Q: Which surface does the binder cover? The target is the bacterial UPF0235 protein TSACC_23221, and the binder is an 82-residue minibinder.

Target sequence: MSWLRESSQGCVIAVHAAPRASKDAIAGTHGDALKVRLNAPPVDGKANDRLLKFLAEKLGVPSAALSLLRGQSSREKQVLVSGLAAAEIRARLLAE

Starting binder: QNLVTEEDKEWAKSFGGDFEKFRKALIERLKKEISEKDAKEFEKWIEASQKPRAKRFSPEEVMIGAINFAKKYIEYVKRKRQ

Predicted structure:
């Protein structure tokens, strides 16, 4: 799966963030990234906070398990997940 | 957010790659900061995710990541109890 890689610190999700959506949703892929629509303005801090909250809720993990590694000011982001193995992340983010 | 100090890195090295000994020591360290219940919950997260990584990556690097996660978890649980 191209949007997910393992590292010593946890798993890293490559995210393409799409703000100004009517609701938060995983919307397939965009290149090698997971496309995530966010009901947030394109203001970096608010969209970033919303992204991490949305993913933590989808994954069923405490927010302490997620960190924004790269892309604070970019739609192309990298999110570290410390509390789950790759197989579980795939299962929870690809479930309908 | 990286909360790992140089002292933490030296502590991780002291286990000589023995992740199971490290994990037990980390949980005992957490019990000094948070309740036993919350420390046991954190242990589940480590067993599910970090133990498999220690077989694929440097055990020391995995230990450093686990320390960082533990420190963020301490902050998280303390905020929820306010």
């Amino acid at each position: 799966m191209s949007w997910l890689r393992e590292s010593s610190q946890g798993c890293v999700i490559a995210v393409h963030a799409a703000p100004r959506a009517s609701k938060d949703a995983i919307a397939g892929t965009h290149g090698d990234a997971l496309k995530v629509r966010l009901n947030a303005p394109p203001v970096d801090g608010k969209a970033n906070d919303r992204l991490l909250k949305f993913l933590a809720e989808k994954l069923g993990v405490p927010s302490a398990a997620l960190s924004l590694l790269r892309g604070q000011s970019s739609r192309e982001k990298q999110v570290l997940v410390s509390g789950l193995a790759a197989a579980e992340i795939r299962a929870r983010l690809l479930a309908e | 957010q990286n909360l790992v100090t140089e002292e933490d890195k030296e502590w991780a090295k002291s286990f000589g790659g023995d992740f199971e000994k490290f994990r037990k020591a980390l949980i005992e360290r957490l019990k000094k900061e948070i309740s036993e219940k919350d420390a046991k919950e954190f242990e589940k997260w480590i067993e599910a995710s970090q133990k498999p990584r220690a077989k694929r990556f440097s055990p020391e690097e995995v230990m450093i990541g686990a320390i960082n996660f533990a420190k963020k978890y301490i902050e998280y649980v303390k905020r929820k109890r306010q």

A: It covers three neighbouring stretches of the target: Glu6 to Gly10, Val61 to Ser67, and Ser82 to Ala85. These offer mostly small side chains and exposed backbone, which the binder meets with its third and fourth helices and the loop between them. All structures and outcomes here are computer predictions, with no binding measured.

Q: Each candidate is compared with the parent sequence, the best design so far. Up, down or flat: how does Arg23Leu/Trp45Arg/Gln50His affect binding?

A: Far down, by prediction, with no reliable pose. In the parent, binder Trp45 rests on target Val61, Pro62, Gly83 and Leu84, Gln50 grazes target Ser82, and Arg23 has no lasting contact. Losing the broad aromatic ring may hurt, but the three substitutions are not separated.

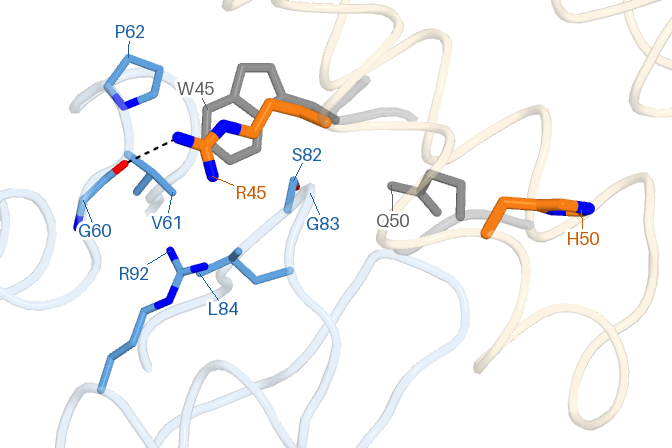
Trp45Arg and Gln50His near target Pro62, Ser82 and Gly83, with old side chains gray, new ones orange and target residues blue. In every panel, a dashed line is a polar contact in that particular model; the description keeps to bonds found in a majority of the models.

Q: Does Trp45Arg alone enhance binding?

A: No, it reduces predicted binding. Arginine keeps only the contact with target Pro62, although binder Arg53 gains a hydrogen bond to the target's Gly10 backbone. In this setting, the slender side chain apparently covers the patch less well than tryptophan.

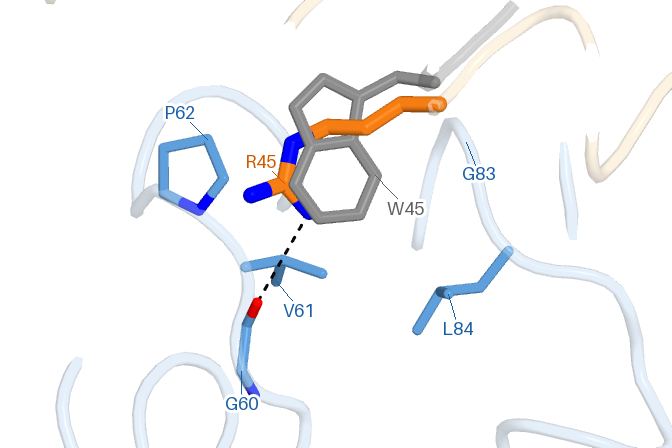
Trp45Arg beside target Val61, Pro62, Gly83 and Leu84.

Q: Does Lys9Arg/Ser49Ala/Arg53Leu reduce binding?

A: No, it is predicted to increase it, and this becomes the parent sequence. Binder Ala49 still sits against target Gly83 and Leu84, without serine's hydrogen bond to the Ser82 backbone. Leu53 leans on target Glu6, giving up arginine's bonds to the Ser7 and Leu84 backbones and its contacts with Ser8 and Gly10. Position 9 stays off the interface. Nonpolar groups may be easier to bury here, but no one substitution can take the credit.

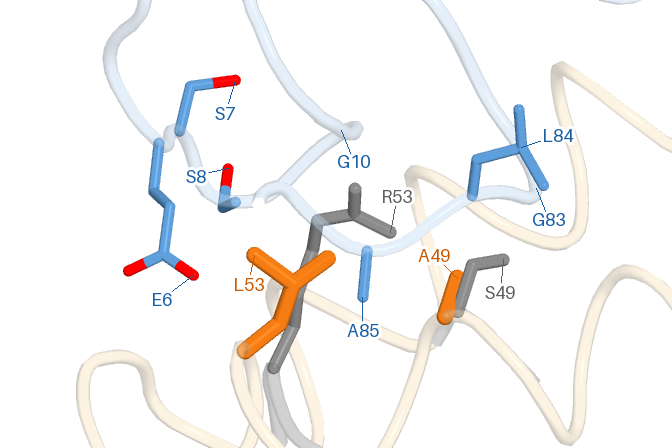
Arg53Leu and Ser49Ala near target Glu6, Ser7, Gly83 and Leu84.

Q: Does the Phe57Leu candidate bind less well than the parent sequence?

A: Yes, far less well in the model, which cannot place it confidently. Binder Phe57, in the loop, lies across target Glu6, Ser7 and Ser8. Leucine is also hydrophobic, so the ring's size and flatness probably matter.

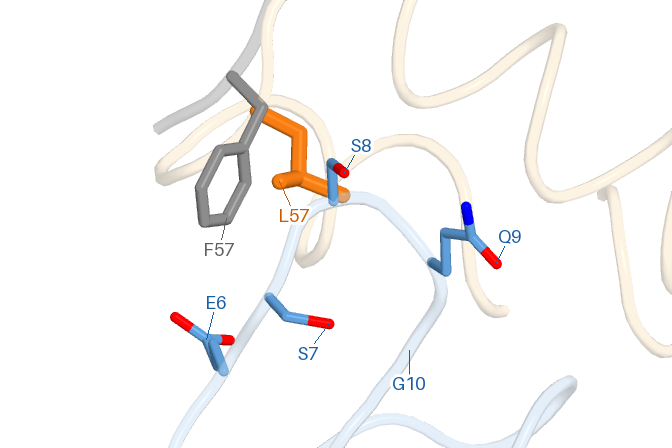
Phe57Leu, overlaid on the parent's pose, beside target Glu6, Ser7 and Ser8.

Q: What's the likely effect of Ala49Val/Arg56Ile?

A: A large predicted loss, with no dependable pose. Valine adds bulk where binder Ala49 meets target Gly83 and Leu84, and isoleucine cannot reproduce Arg56's salt bridge to target Glu6. Either could be responsible.

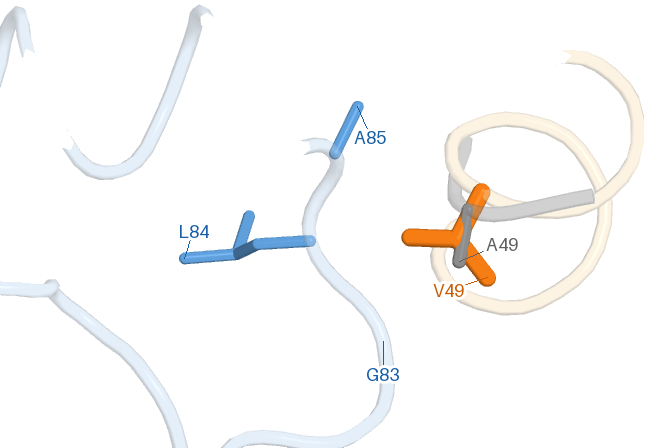
Ala49Val, overlaid on the parent's pose, beside target Gly83, Leu84 and Ala85.

Q: If Leu53Ile were the only difference from the parent sequence, would binding remain the same?

A: No, it would be expected to fall sharply. Isoleucine touches target Ser8 instead of Glu6. Binder Arg56 also stops packing against target Glu6, and binder Phe69 leaves target Gly83. Branching closer to the backbone seems to disturb the fit beyond this one position.

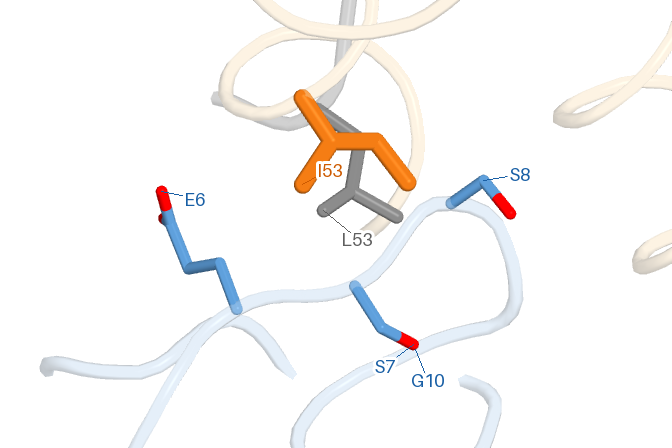
Leu53Ile near target Glu6, Ser7, Ser8 and Gly10.

Q: Up, down or flat for Trp45Ile/Leu53Phe/Lys72Glu?

A: Far down in the prediction, and the pose is uncertain. The candidate shrinks the binder's cover over target Pro62 and Gly83 and enlarges the side chain at target Glu6. It also reverses the charge of binder Lys72, which donates hydrogen bonds to target Ser67 and the Ala64 backbone, something glutamate cannot normally do.

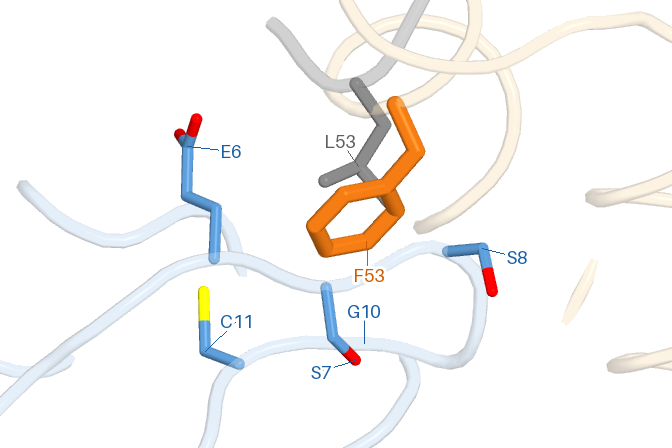
Leu53Phe near target Glu6, Ser8 and Gly10.

Q: Does Trp45Arg/Gln50His enhance binding?

A: Yes, it enhances predicted binding and becomes the parent sequence. Binder Arg45 retains tryptophan's contacts with target Pro62 and Gly83. Where glutamine had no stable contact, His50 rests on target Ser82 and hydrogen-bonds to the Gly83 backbone. Binder Val62 gains contact with target Ser8 and Lys72 bonds to the target's Leu66 backbone, while Arg56 packs less against Glu6.

Both substitutions appeared in the unsuccessful first candidate, so context matters. Histidine plausibly helps, but it is not tested alone.

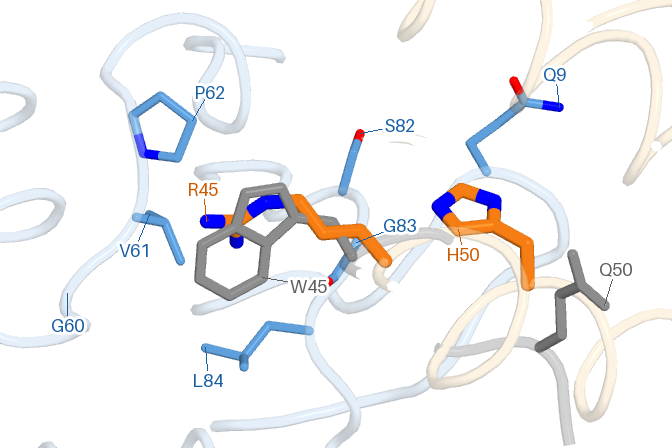
Trp45Arg and Gln50His near target Pro62, Ser82 and Gly83.

Q: Does Tyr76Glu reduce binding?

A: Yes, the model predicts a steep reduction and finds no convincing pose. Binder Tyr76 covers target Pro62 and Ala64. A charged carboxylate is probably a poor replacement for a ring on that nonpolar patch.

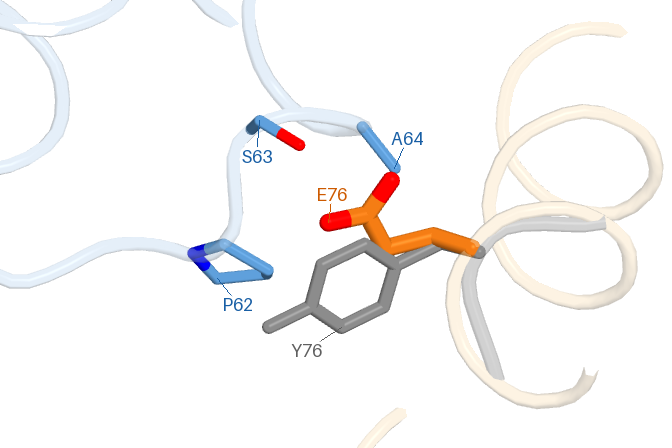
Tyr76Glu, overlaid on the parent's pose, beside target Pro62, Ser63 and Ala64.

Q: Does Arg45Phe/Ala49Ser/His50Tyr bind less well than the parent sequence?

A: Yes, much less well by prediction. Binder Phe45 and Ser49 keep their predecessors' contacts. Tyr50 hydrogen-bonds to target Ser82 but lacks histidine's bond to the Gly83 backbone, and binder Phe69 loses Gly83 too. A poorer fit around that glycine may explain the drop, though the substitution responsible is unclear.

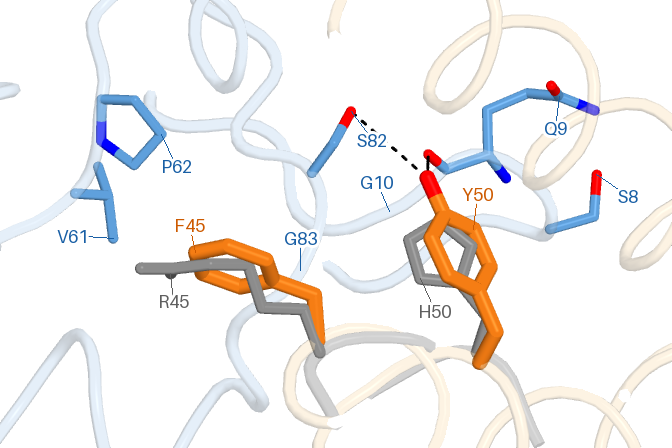
Arg45Phe and His50Tyr near target Pro62, Ser82 and Gly83.

Q: What's the likely effect of Glu10Lys?

A: Likely no real change in predicted binding, so the parent sequence stays. Binder position 10, in the first helix, has no persistent target contact with either charge. Binder Lys72 loses its bond to the target's Ala64 backbone, apparently at little cost.

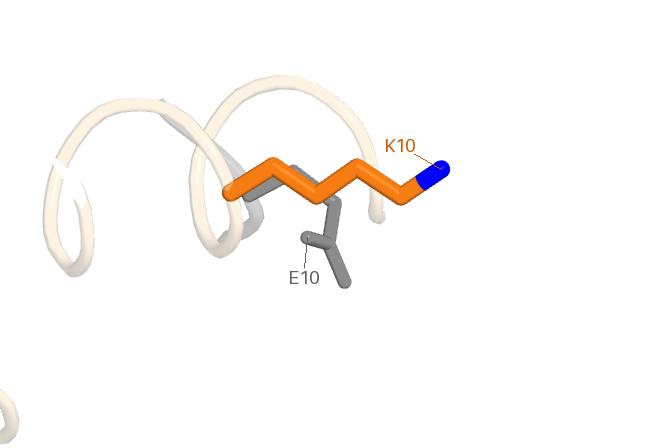
Glu10Lys, with no target residue close enough to be drawn.

Q: With Leu53Phe as the only difference, would binding remain the same?

A: No, computed binding drops heavily, leaving no trustworthy pose. In this parent, binder Leu53 fits against target Glu6 and Gly10. The rigid ring may not fit that space. Since isoleucine also fared badly, hydrophobicity alone is evidently insufficient.

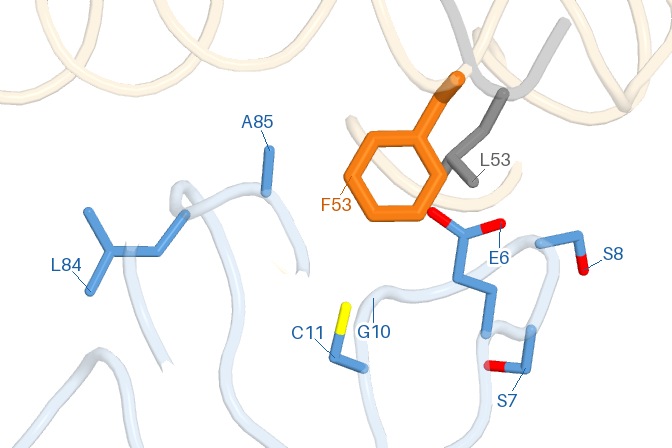
Leu53Phe near target Glu6, Gly10 and Leu84.

Q: Up, down or flat for Ile64Val/Lys72Ile?

A: Far down, according to the model, with no secure placement. Binder Ile64 only brushes target Gln9, whereas Lys72 lies against target Ala64 and bonds to the Ala64 and Leu66 backbones. Losing lysine's reach and amino group is the likelier cause, though valine may contribute.

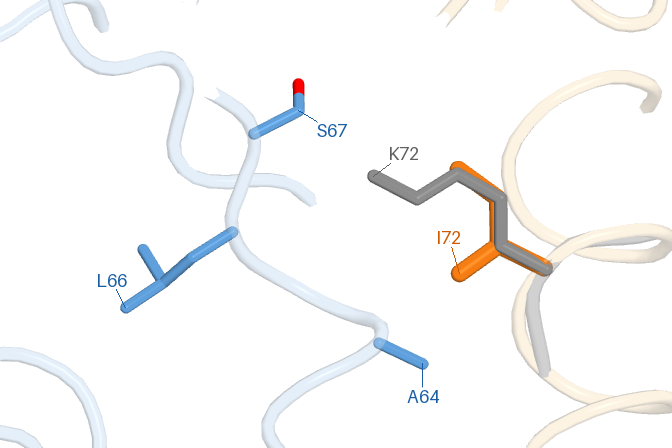
Lys72Ile, overlaid on the parent's pose, beside target Ala64, Leu66 and Ser67.

Q: Does Leu53Ser/Gly65Thr enhance binding?

A: No, it greatly reduces predicted binding, and no clear pose emerges. Serine offers little to replace binder Leu53's packing against target Glu6 and Gly10. Binder Gly65 hydrogen-bonds through its backbone to target Gln9, a close approach that threonine could obstruct.

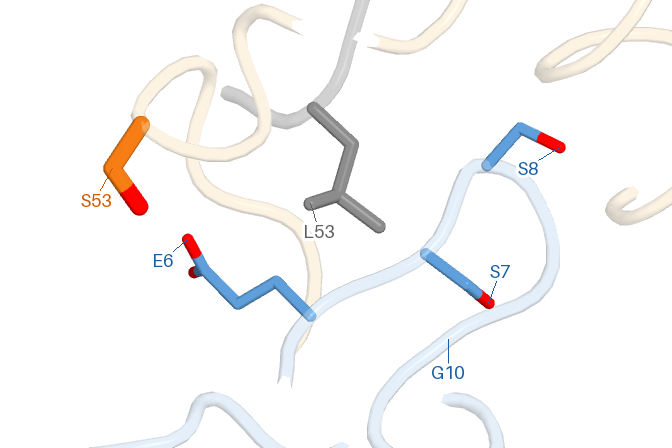
Leu53Ser, overlaid on the parent's pose, beside target Glu6, Ser8 and Gly10.

Q: Does Leu53Val/Arg56Gln/Lys72Tyr reduce binding?

A: Yes, severely in the prediction, which settles on no firm pose. Valine shortens the binder's reach toward target Glu6 and Gly10, glutamine removes the charge paired with Glu6, and tyrosine replaces the lysine bonded to the target's Ala64 and Leu66 backbones. Their separate costs are unknown.

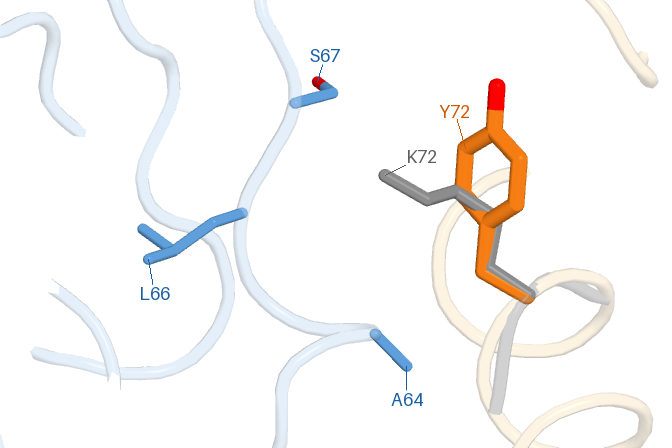
Lys72Tyr, overlaid on the parent's pose, beside target Ala64, Leu66 and Ser67.

Q: Does Arg23Leu bind less well than the parent sequence?

A: No, it is predicted to bind better, and it is carried forward. Neither side chain at binder position 23, in the second helix, makes sustained target contact. Binder Lys72 even loses its bonds to the target's Ala64 and Leu66 backbones, and binder Tyr73 leaves target Pro62. The contacts do not explain the gain, although leucine might stabilize the binder's own fold.

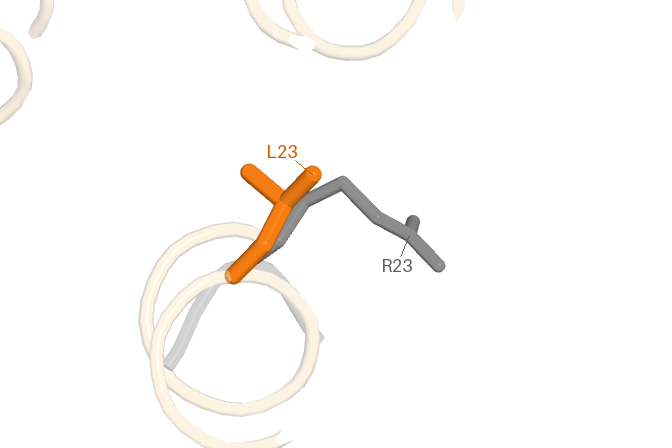
Arg23Leu, with no target residue near enough to be shown.

Q: What's the likely effect of Ala49Leu/Tyr76Phe?

A: A large loss in modelled binding, without a reliable pose. Phenylalanine preserves the binder's ring over target Pro62 and Ala64, dropping only the hydroxyl. Leucine adds considerable bulk against target Gly83 and Leu84, so crowding there is the more plausible explanation, though unproven.

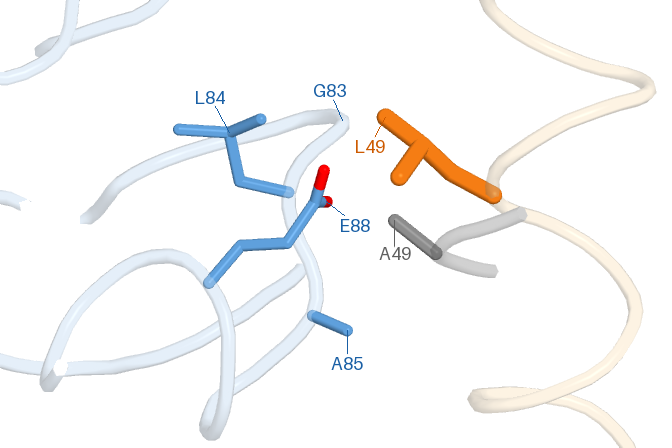
Ala49Leu near target Gly83, Leu84 and Ala85.

Q: If Arg45Ala/Phe57Ser/Glu61Thr were the only difference, would binding remain the same?

A: No, it would be expected to decrease greatly, and the pose is doubtful. The candidate strips away side chains covering target Pro62 and Gly83, and Glu6 to Ser8. Binder Glu61 bonds to target Gln9 through its backbone, which threonine could in principle preserve, so the lost packing looks more important.

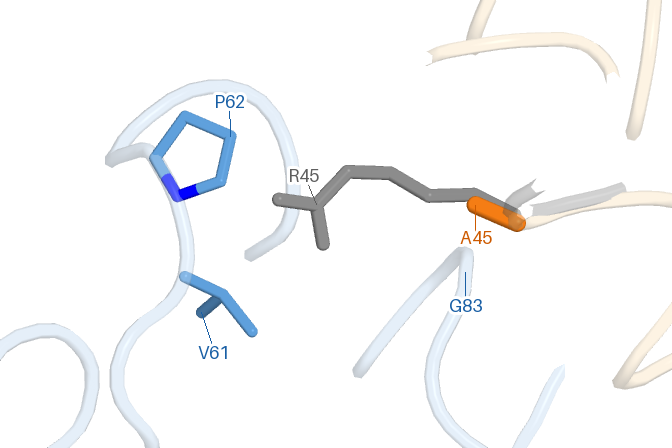
Arg45Ala, overlaid on the parent's pose, beside target Val61, Pro62 and Gly83.

Q: Which design is best overall?

A: The one carrying Lys9Arg/Arg23Leu/Trp45Arg/Ser49Ala/Gln50His/Arg53Leu. It is predicted to bind far better than the starting binder, with a confidently modelled interface.

Its sequence: QNLVTEEDREWAKSFGGDFEKFLKALIERLKKEISEKDAKEFEKRIEAAHKPLAKRFSPEEVMIGAINFAKKYIEYVKRKRQ

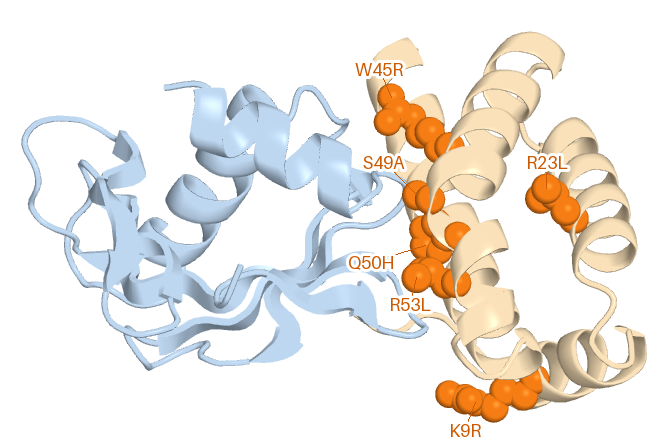
The whole final complex, with the target pale blue, the binder pale orange and side chains that differ from the start as orange spheres.

Q: What does this target want from a binder?

A: The predictions favor a close fit over all three stretches. At the target's Glu6 to Gly10, they favor binder Leu53 for its shape, Phe57 for its ring and Arg56 for its positive charge. Binder Val62 packs against target Ser8, while the backbones of Glu61 and Gly65 bond to target Gln9.

Around target Ser82 to Leu84, they favor a small Ala49 and a hydrogen-bonding His50. In that company, the long Arg45 spans target Pro62 and Gly83. Binder Phe69 bridges target Ala64, Ala65, Ser82 and Gly83, Tyr76 covers Pro62 and Ala64, and Lys72 lies along Ala64 to bond with Ser67. Away from the interface, leucine is preferred to arginine at binder position 23.

The clearest things to avoid are isoleucine or phenylalanine at binder position 53, leucine at 57 and glutamate at 76. Bulk at 49 or 65 and replacement of Arg56 or Lys72 also look unfavorable, though that evidence comes only from combined substitutions.